The starting design is a 71-residue helical minibinder, set against a CGNR zinc finger domain-containing protein from Sporolactobacillaceae.

Target sequence: MDLLWTDFLNSVWRDWRGTGKPPEDRLGQRDWQTRFLNKWELQAPVPAGPDELKALVRLRTFLQQLTEKLAAGEQIDQADVDGLNAFLKQTPVIRTIIKGENGKGWRLKSVAAQQGWAQVMDAVVTSFIQTAIEGNPERIKICENKDCLWVFYDNTRNRSKRYCDDKTCGNLIKVRKFRERQKTE

Starting binder sequence: QFSISYFAERFREEARAMGWPEGLIEEDVENFEIILQELKELGLSDEEKNPFAEEIMEDFLDDIREKLEQQ

This is the structural model for those sequences.
């Protein structure tokens, strides 16, 4: 299952097929940024400027470290919370009155005080908190294909998913394990 | 006889019958063929490879069915 924050972390592409292609960091690429923003209905100037890209890389690095802890079965500690709060402080929200549901009436909403990539980072951090802090962190997983390492959220009933995509990484590893069994027989 | 092109064409036919878009079909075929190439290189007999390829193809088709049900 794709989430805003998992797609953000998956901005580094790895060749899941193991063909020797080097990893590709797509976070700074115009095409990747455009597709990411469109998919999640976010808006920011493309491409991100140098300072914005540095901030995005810092956020990605921090969330990747937390994700690795959670995927290993560890729990969020106070230092992790302090780090999340530091990012939240950089993306303050303001209260505003907007049209209510179906355009009827009015309601109070909290929105990012800044537009663009600051708003995007706020949305990413919020998405992570909703699933990893307030939600069910045991469903946060890293693909067990060592050439892939894609971060995904396992929403299967028994939380048994081991690969980001069973038809690709799952089958590739199944084929390779069959080769290993032939060698030991 | 084991043939990657045979399985790829069967997959295309079945995916089209389900209404899967052509661009996504070709993306799936590319990934499917990569896995079949790994299978081909195992040195198995055709009697061993063909059932394995069928199972892999069915996993790709099941993924399409699931995605269409979620729409």
């Amino acid at each position: 299952m794709d989430l805003l924050w998992t797609d953000f972390l998956n901005s580094v592409w790895r060749d899941w097929r193991g063909t020797g292609k080097p990893p590709e960091d797509r976070l700074g690429q115009r095409d990747w940024q455009t597709r990411f923003l469109n998919k999640w209905e976010l808006q920011a100037p493309v491409p991100a400027g140098p300072d914005e890209l540095k901030a995005l890389v810092r956020l990605r690095t921090f969330l990747q470290q937390l994700t690795e802890k959670l995927a290993a079965g560890e729990q969020i500690d106070q230092a992790d919370v302090d780090g999340l709060n530091a990012f939240l402080k950089q993306t303050p929200v303001i209260r505003t009155i907007i049209k209510g549901e179906n355009g009827k009436g009015w309601r109070l909403k909290s929105v990012a005080a800044q537009q663009g990539w600051a708003q995007v980072m706020d949305a990413v951090v919020t998405s992570f908190i909703q699933t990893a802090i307030e939600g069910n962190p045991e469903r946060i997983k890293i693909c067990e294909n060592k050439d892939c390492l894609w971060v995904f959220y396992d929403n299967t009933r028994n939380r048994s998913k081991r690969y980001c995509d069973d038809k690709t990484c799952g089958n590739l590893i199944k084929v390779r394990k069959f080769r290993e069994r032939q060698k030991t027989e | 006889q084991f043939s990657i092109s045979y399985f790829a064409e069967r997959f295309r036919e079945e995916a089209r019958a389900m209404g899967w878009p052509e661009g996504l079909i070709e993306e799936d075929v590319e990934n499917f063929e990569i896995i079949l190439q790994e299978l081909k290189e195992l040195g198995l007999s055709d009697e061993e490879k063909n059932p394995f390829a069928e199972e892999i193809m069915e996993d790709f088709l099941d993924d399409i069915r699931e995605k269409l049900e979620q729409q």

The binder's second and third helices, and the loop joining them, lie along a helical stretch of the target from Lys167 to Gln182. The second helix also reaches the target's loop residues Trp16 and Arg17. Nothing here is measured: the structures are computer models, and each effect on binding is predicted from them.

Each variant is built on the incumbent, the best design so far, and compared with it.

## Position 31

The binder's Asn31 rests against the target's Trp16 and Thr168. What comes of changing asparagine 31 to aspartate?

Prediction: The calculation has no real preference, and the starting design stays. Aspartate, nearly the same shape, keeps both contacts. Binder Glu38 gains a backbone hydrogen bond to target Arg179, without evident benefit.

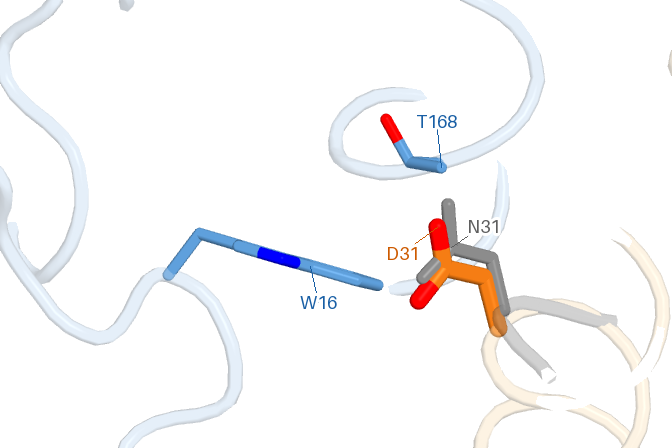
Asparagine 31 to aspartate beside Trp16 and Thr168, with the old side chain gray, the new one orange and target residues blue. Here and below, any dashes link polar atoms that lie close in one sampled model; the description keeps to bonds found in a majority of the models.

## Position 39

Binder Leu39 only grazes target Val175. How does changing leucine 39 to phenylalanine affect the design?

Prediction: Predicted affinity is lower, and the change is dropped. The ring does settle against Val175, so the contacts alone do not explain the loss.

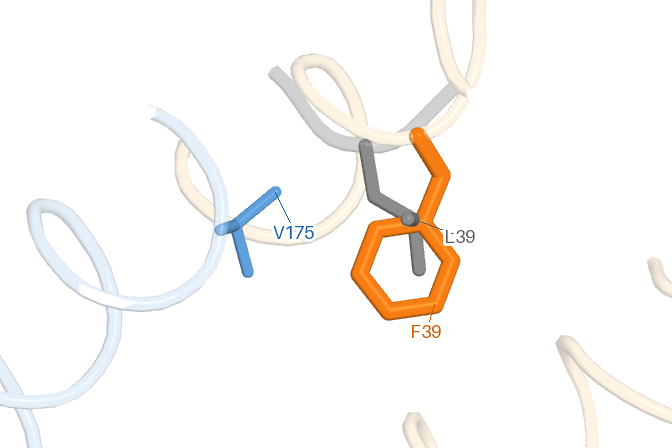
Leucine 39 to phenylalanine, with target Val175.

## Positions 34, 38 and 56

Binder Ile34 touches target Arg17, Glu38 lies against Leu172 and forms a salt bridge with Arg176, and Ile56 meets Asn171. What if we change isoleucine 34 to serine, glutamate 38 to serine and isoleucine 56 to leucine?

Prediction: The variant is strongly disfavored by the calculation, which finds no reliable placement for it. The short serines probably give up both packing and a charge pair, though no single change can be blamed.

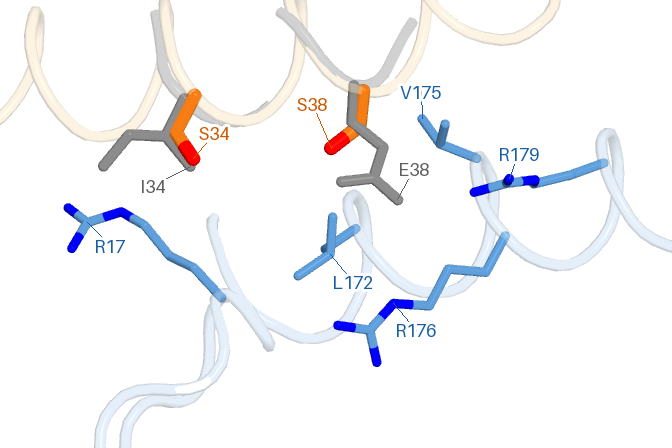
Glutamate 38 to serine and isoleucine 34 to serine, with target Arg17, Leu172, Arg176 and Arg179.

## Positions 42, 44 and 59

In the binder's loop, Leu42 contacts target Val175, Phe178 and Arg179, and Leu44 contacts Phe178. Binder Asp59 hydrogen-bonds to Asn171. What follows from leucine 42 to glutamate, leucine 44 to alanine and aspartate 59 to tryptophan?

Prediction: Predicted affinity is far lower, and the binding arrangement is uncertain. The variant may strip nonpolar cover from Phe178 while putting a bulky ring where a small polar partner served Asn171.

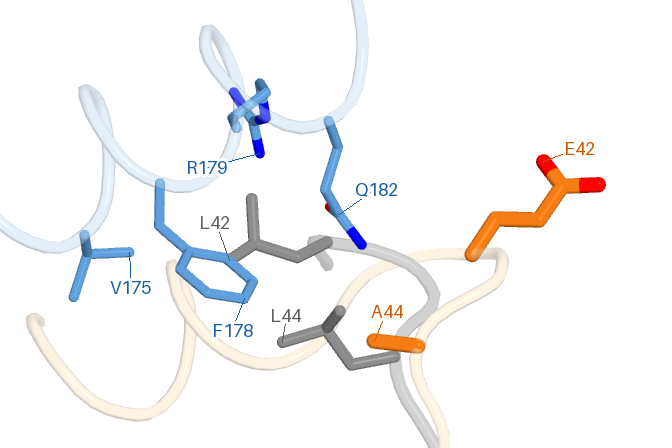
Leucine 42 to glutamate and leucine 44 to alanine, overlaid on the incumbent's pose, with target Val175, Phe178, Arg179 and Gln182.

## Position 42

Consider binder Leu42 alone, against the target's Val175, Phe178 and Arg179. What does leucine 42 to valine do?

Prediction: The calculation favors it, and it becomes the incumbent. Valine lets go of Val175 but keeps Phe178 and Arg179. Binder Glu41 now rests on Arg179, and the backbone of Gly43 hydrogen-bonds to target Gln182. The shorter side chain plausibly lets the loop settle closer while staying nonpolar.

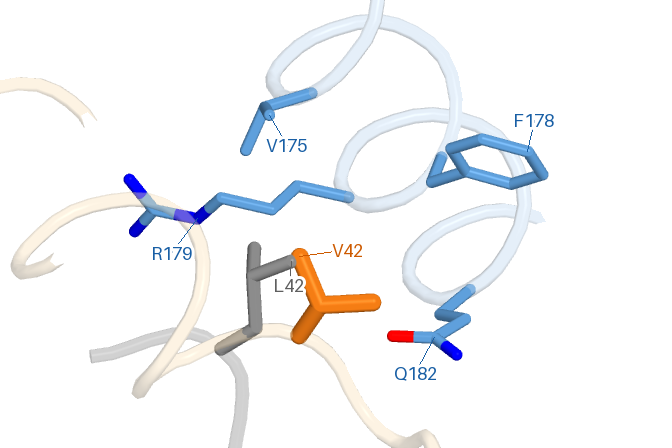
Leucine 42 to valine, with target Val175, Phe178, Arg179 and Gln182.

## Positions 35, 41 and 44

Binder Ile35 sits among target Thr168, Asn171 and Leu172. Glu41 touches Arg179, and Leu44 now just brushes Gln182. How do isoleucine 35 to threonine, glutamate 41 to asparagine and leucine 44 to phenylalanine fare together?

Prediction: They are heavily disfavored by the calculation, and no dependable pose emerges. A smaller, more polar residue at the central position 35 is a reasonable suspect, but the other changes may contribute.

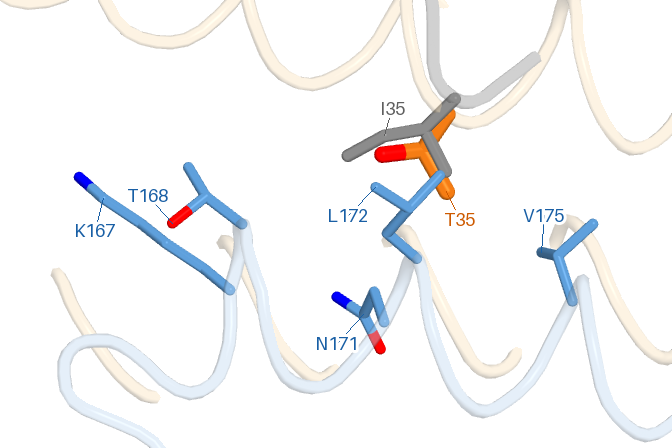
Isoleucine 35 to threonine, with target Thr168, Asn171, Leu172 and Val175.

## Positions 42, 44 and 55

Binder Val42 contacts target Phe178 and Arg179, Leu44 skims Gln182, and Glu55 pairs with Lys174. Where do valine 42 to alanine, leucine 44 to valine and glutamate 55 to leucine leave us?

Prediction: Predicted affinity falls, so Val42 stays. Ala42 keeps both partners, Val44 reaches Phe178 and binder Leu39 meets Val175, but Leu55 has no lasting contact. Also gone are the Glu41 contact with Arg179, the Gly43 bond to Gln182 and a salt bridge from binder Glu30 to Arg17. These losses probably outweigh the added packing.

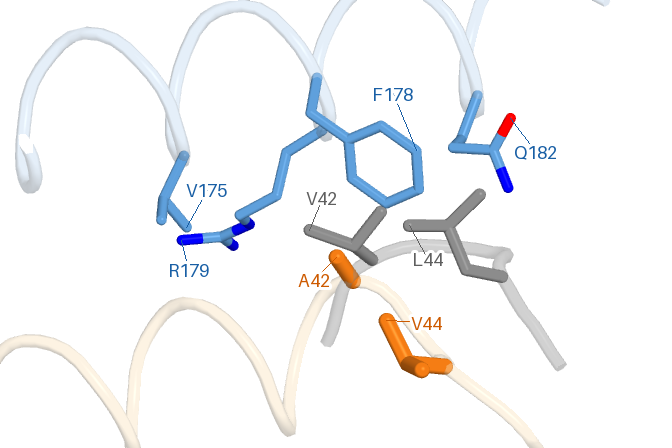
Valine 42 to alanine and leucine 44 to valine, with target Val175, Phe178, Arg179 and Gln182.

## Positions 43, 60 and 67

Binder Gly43 makes its backbone bond to target Gln182, Phe60 lies on Lys167 and Thr168, and Lys67 sits near the like-charged Lys167. What is the effect of glycine 43 to valine, phenylalanine 60 to tyrosine and lysine 67 to glycine?

Prediction: Predicted affinity is much lower, with no trustworthy pose. Any relief of charge repulsion is apparently outweighed. Valine may strain the loop, glycine may loosen the helix, or tyrosine's hydroxyl may fit poorly.

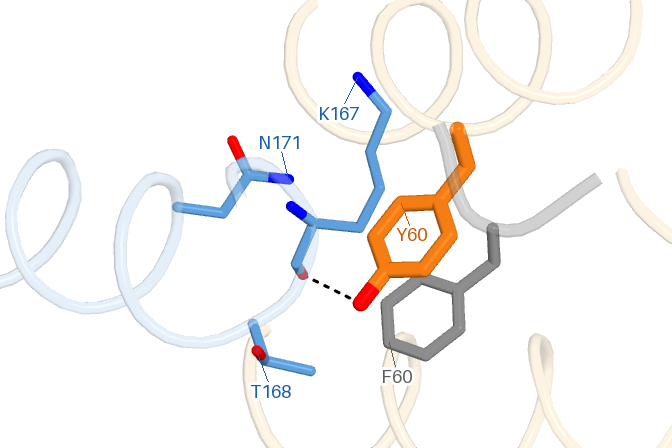
Phenylalanine 60 to tyrosine, with target Lys167, Thr168 and Asn171.

## Positions 34, 55 and 60

Binder Ile34 meets target Arg17, Glu55 pairs with Lys174, and Phe60 covers Lys167 and Thr168. What happens with isoleucine 34 to glycine, glutamate 55 to serine and phenylalanine 60 to valine?

Prediction: The calculation disfavors this by a wide margin and cannot place the binder with confidence. All three side chains shrink, which likely removes support along both helices at once.

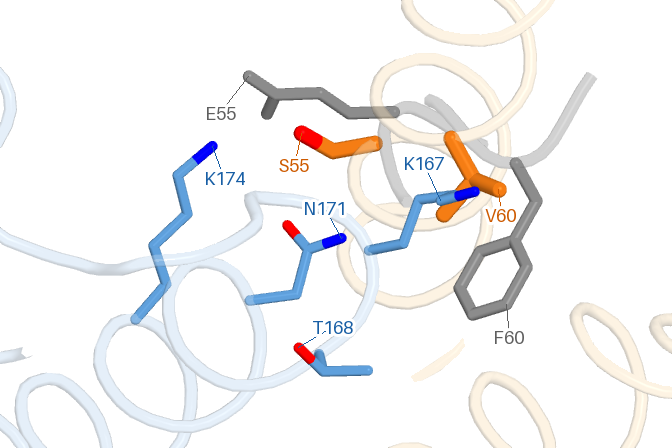
Phenylalanine 60 to valine and glutamate 55 to serine, with target Lys167, Thr168, Asn171 and Lys174.

## Positions 35, 41 and 52

Binder Ile35 contacts target Thr168, Asn171 and Leu172, Glu41 contacts Arg179, and Phe52 contacts Lys174, Val175 and Phe178. What should we expect from isoleucine 35 to tyrosine, glutamate 41 to isoleucine and phenylalanine 52 to glutamate?

Prediction: Predicted affinity drops steeply, and the pose is unresolved. Tyrosine may crowd the space isoleucine filled, and glutamate would bring charge to a largely nonpolar patch. Their separate effects are unknown.

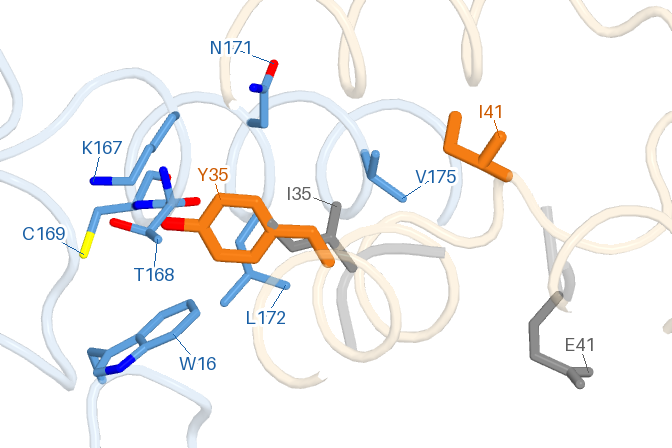
Isoleucine 35 to tyrosine and glutamate 41 to isoleucine, overlaid on the incumbent's pose, with target Thr168, Asn171, Leu172 and Val175.

## Positions 31, 34 and 58

In the incumbent, binder Asn31 touches target Trp16, Ile34 touches Arg17, and Glu58 has no regular partner on the target. What results from asparagine 31 to aspartate, isoleucine 34 to phenylalanine and glutamate 58 to glutamine?

Prediction: Predicted affinity is higher, and all three changes enter the new incumbent. Asp31 contacts Trp16 and Thr168 and forms a salt bridge with Arg17. Phe34 spans Arg17, Thr19 and Leu172, while Gln58 stays clear of the target. Binder Glu38 loses its packing against Arg176.

The ring may help by bridging the target's loop and helix. Aspartate alone made no difference in the starting design, so its salt bridge may depend on the new surroundings, but the credit belongs to the set.

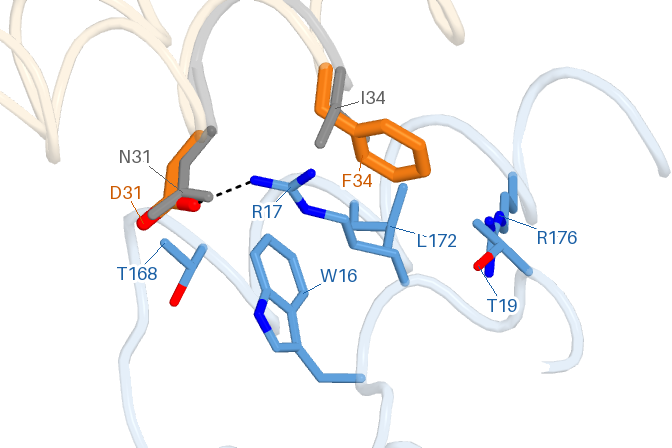
Asparagine 31 to aspartate and isoleucine 34 to phenylalanine, with target Trp16, Arg17, Thr19, Thr168 and Leu172.

## Position 23

Binder Gly23, in the second helix, makes no sustained contact with the target. How does glycine 23 to histidine compare?

Prediction: Predicted affinity is essentially unchanged, and glycine stays. Histidine finds no partner either, probably because the site is too far from the target.

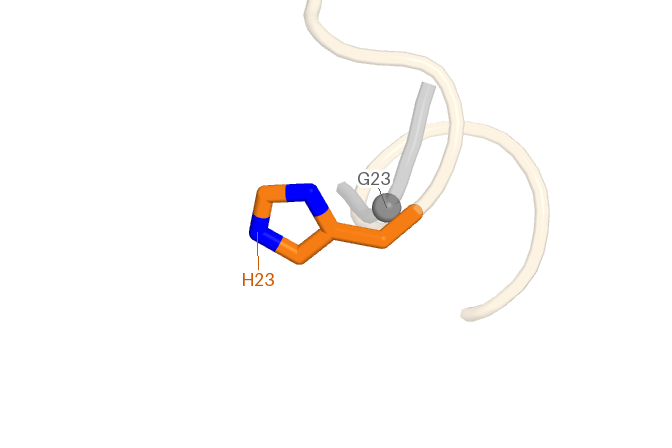
Glycine 23 to histidine, with no target residue near enough to draw.

## Position 24

Binder Leu24 also lacks a steady target contact. What about leucine 24 to lysine?

Prediction: The calculation is indifferent, so the incumbent holds. Lysine also stays off the interface, where its charge presumably matters little.

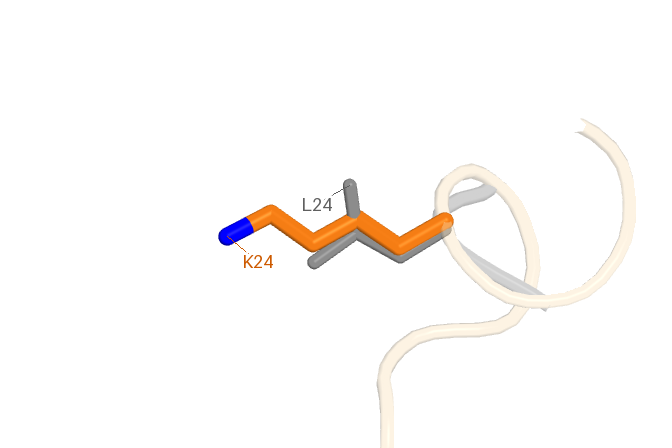
Leucine 24 to lysine, with no target residue within drawing range.

## Position 41

Binder Glu41 lies against target Arg179. What does reversing its charge, glutamate 41 to lysine, do?

Prediction: The variant is neither favored nor disfavored by the calculation, and glutamate remains. Lysine still rests on Arg179 despite their like charges. This suggests that the contact relies more on the side chain's carbon stem than on its charged tip.

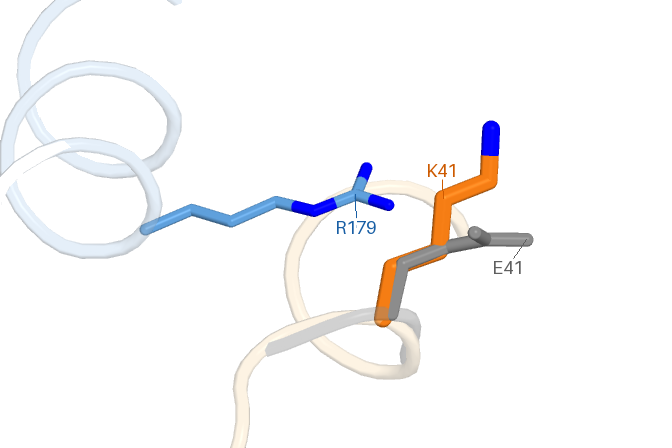
Glutamate 41 to lysine, with target Arg179.

## Positions 31, 41 and 60

Binder Asp31 contacts target Trp16 and Thr168 and pairs with Arg17. Glu41 touches Arg179, and Phe60 lies on Lys167 and Thr168. How does the design take aspartate 31 to tyrosine, glutamate 41 to tryptophan and phenylalanine 60 to glutamate?

Prediction: Predicted affinity is far lower, no convincing pose is found, and the incumbent stands. Tyrosine cannot make the salt bridge, and glutamate lacks the ring's broad nonpolar face. Either loss could matter, as could the bulk of tryptophan.

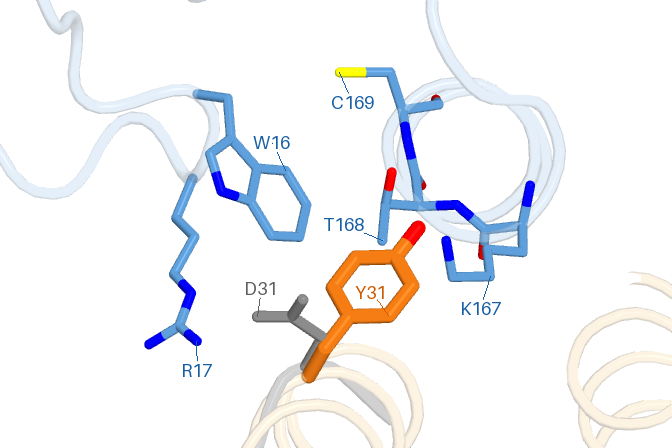
Aspartate 31 to tyrosine, overlaid on the incumbent's pose, with target Trp16, Arg17, Lys167 and Thr168.

## What this target wants

The best design combines leucine 42 to valine, asparagine 31 to aspartate, isoleucine 34 to phenylalanine and glutamate 58 to glutamine. Its predicted affinity is far higher than the starting design's, and its interface is modelled with confidence.

Final binder sequence: QFSISYFAERFREEARAMGWPEGLIEEDVEDFEFILQELKEVGLSDEEKNPFAEEIMQDFLDDIREKLEQQ

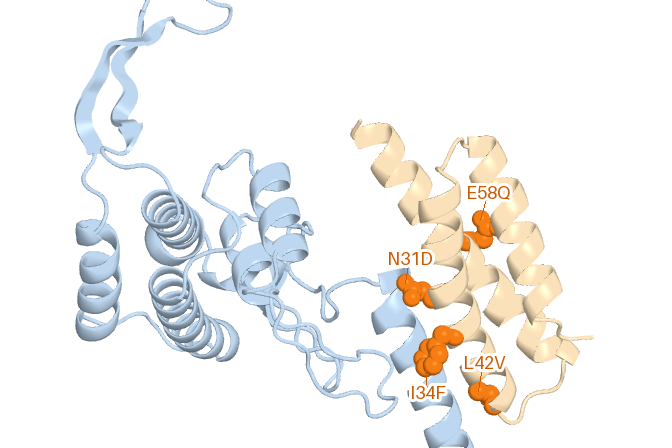
The final complex, with the target pale blue, the binder pale orange and the side chains that differ from the start as orange spheres.

The predictions favor nonpolar binder side chains along the target's helix: Ile35 at Thr168, Asn171 and Leu172, Phe52 at Lys174 and Val175, Ile56 at Asn171, and Phe60 at Lys167 and Thr168. Phe34 extends this surface to the target's Arg17 and Thr19. In the binder's loop, the compact Val42 is preferred to leucine against Phe178 and Arg179, with Gly43 bonding to Gln182 and Leu44 beside Phe178.

Around this core, the favored design answers the target's positive charges with acids: Asp31 with Arg17, Glu38 with Arg176 and Arg179, Glu55 with Lys174, and Asp63 with Lys167. Binder Asp59 adds a hydrogen bond to Asn171. Positions 23, 24 and 41 tolerate the single changes tried.

The predictions argue against phenylalanine at 39. They also disfavor variants that shrink 34, replace Ile35 or Phe60, put charge at 42 or 52, or give up the acids at 38, 55 or 59, though each of those warnings rests on several changes made together.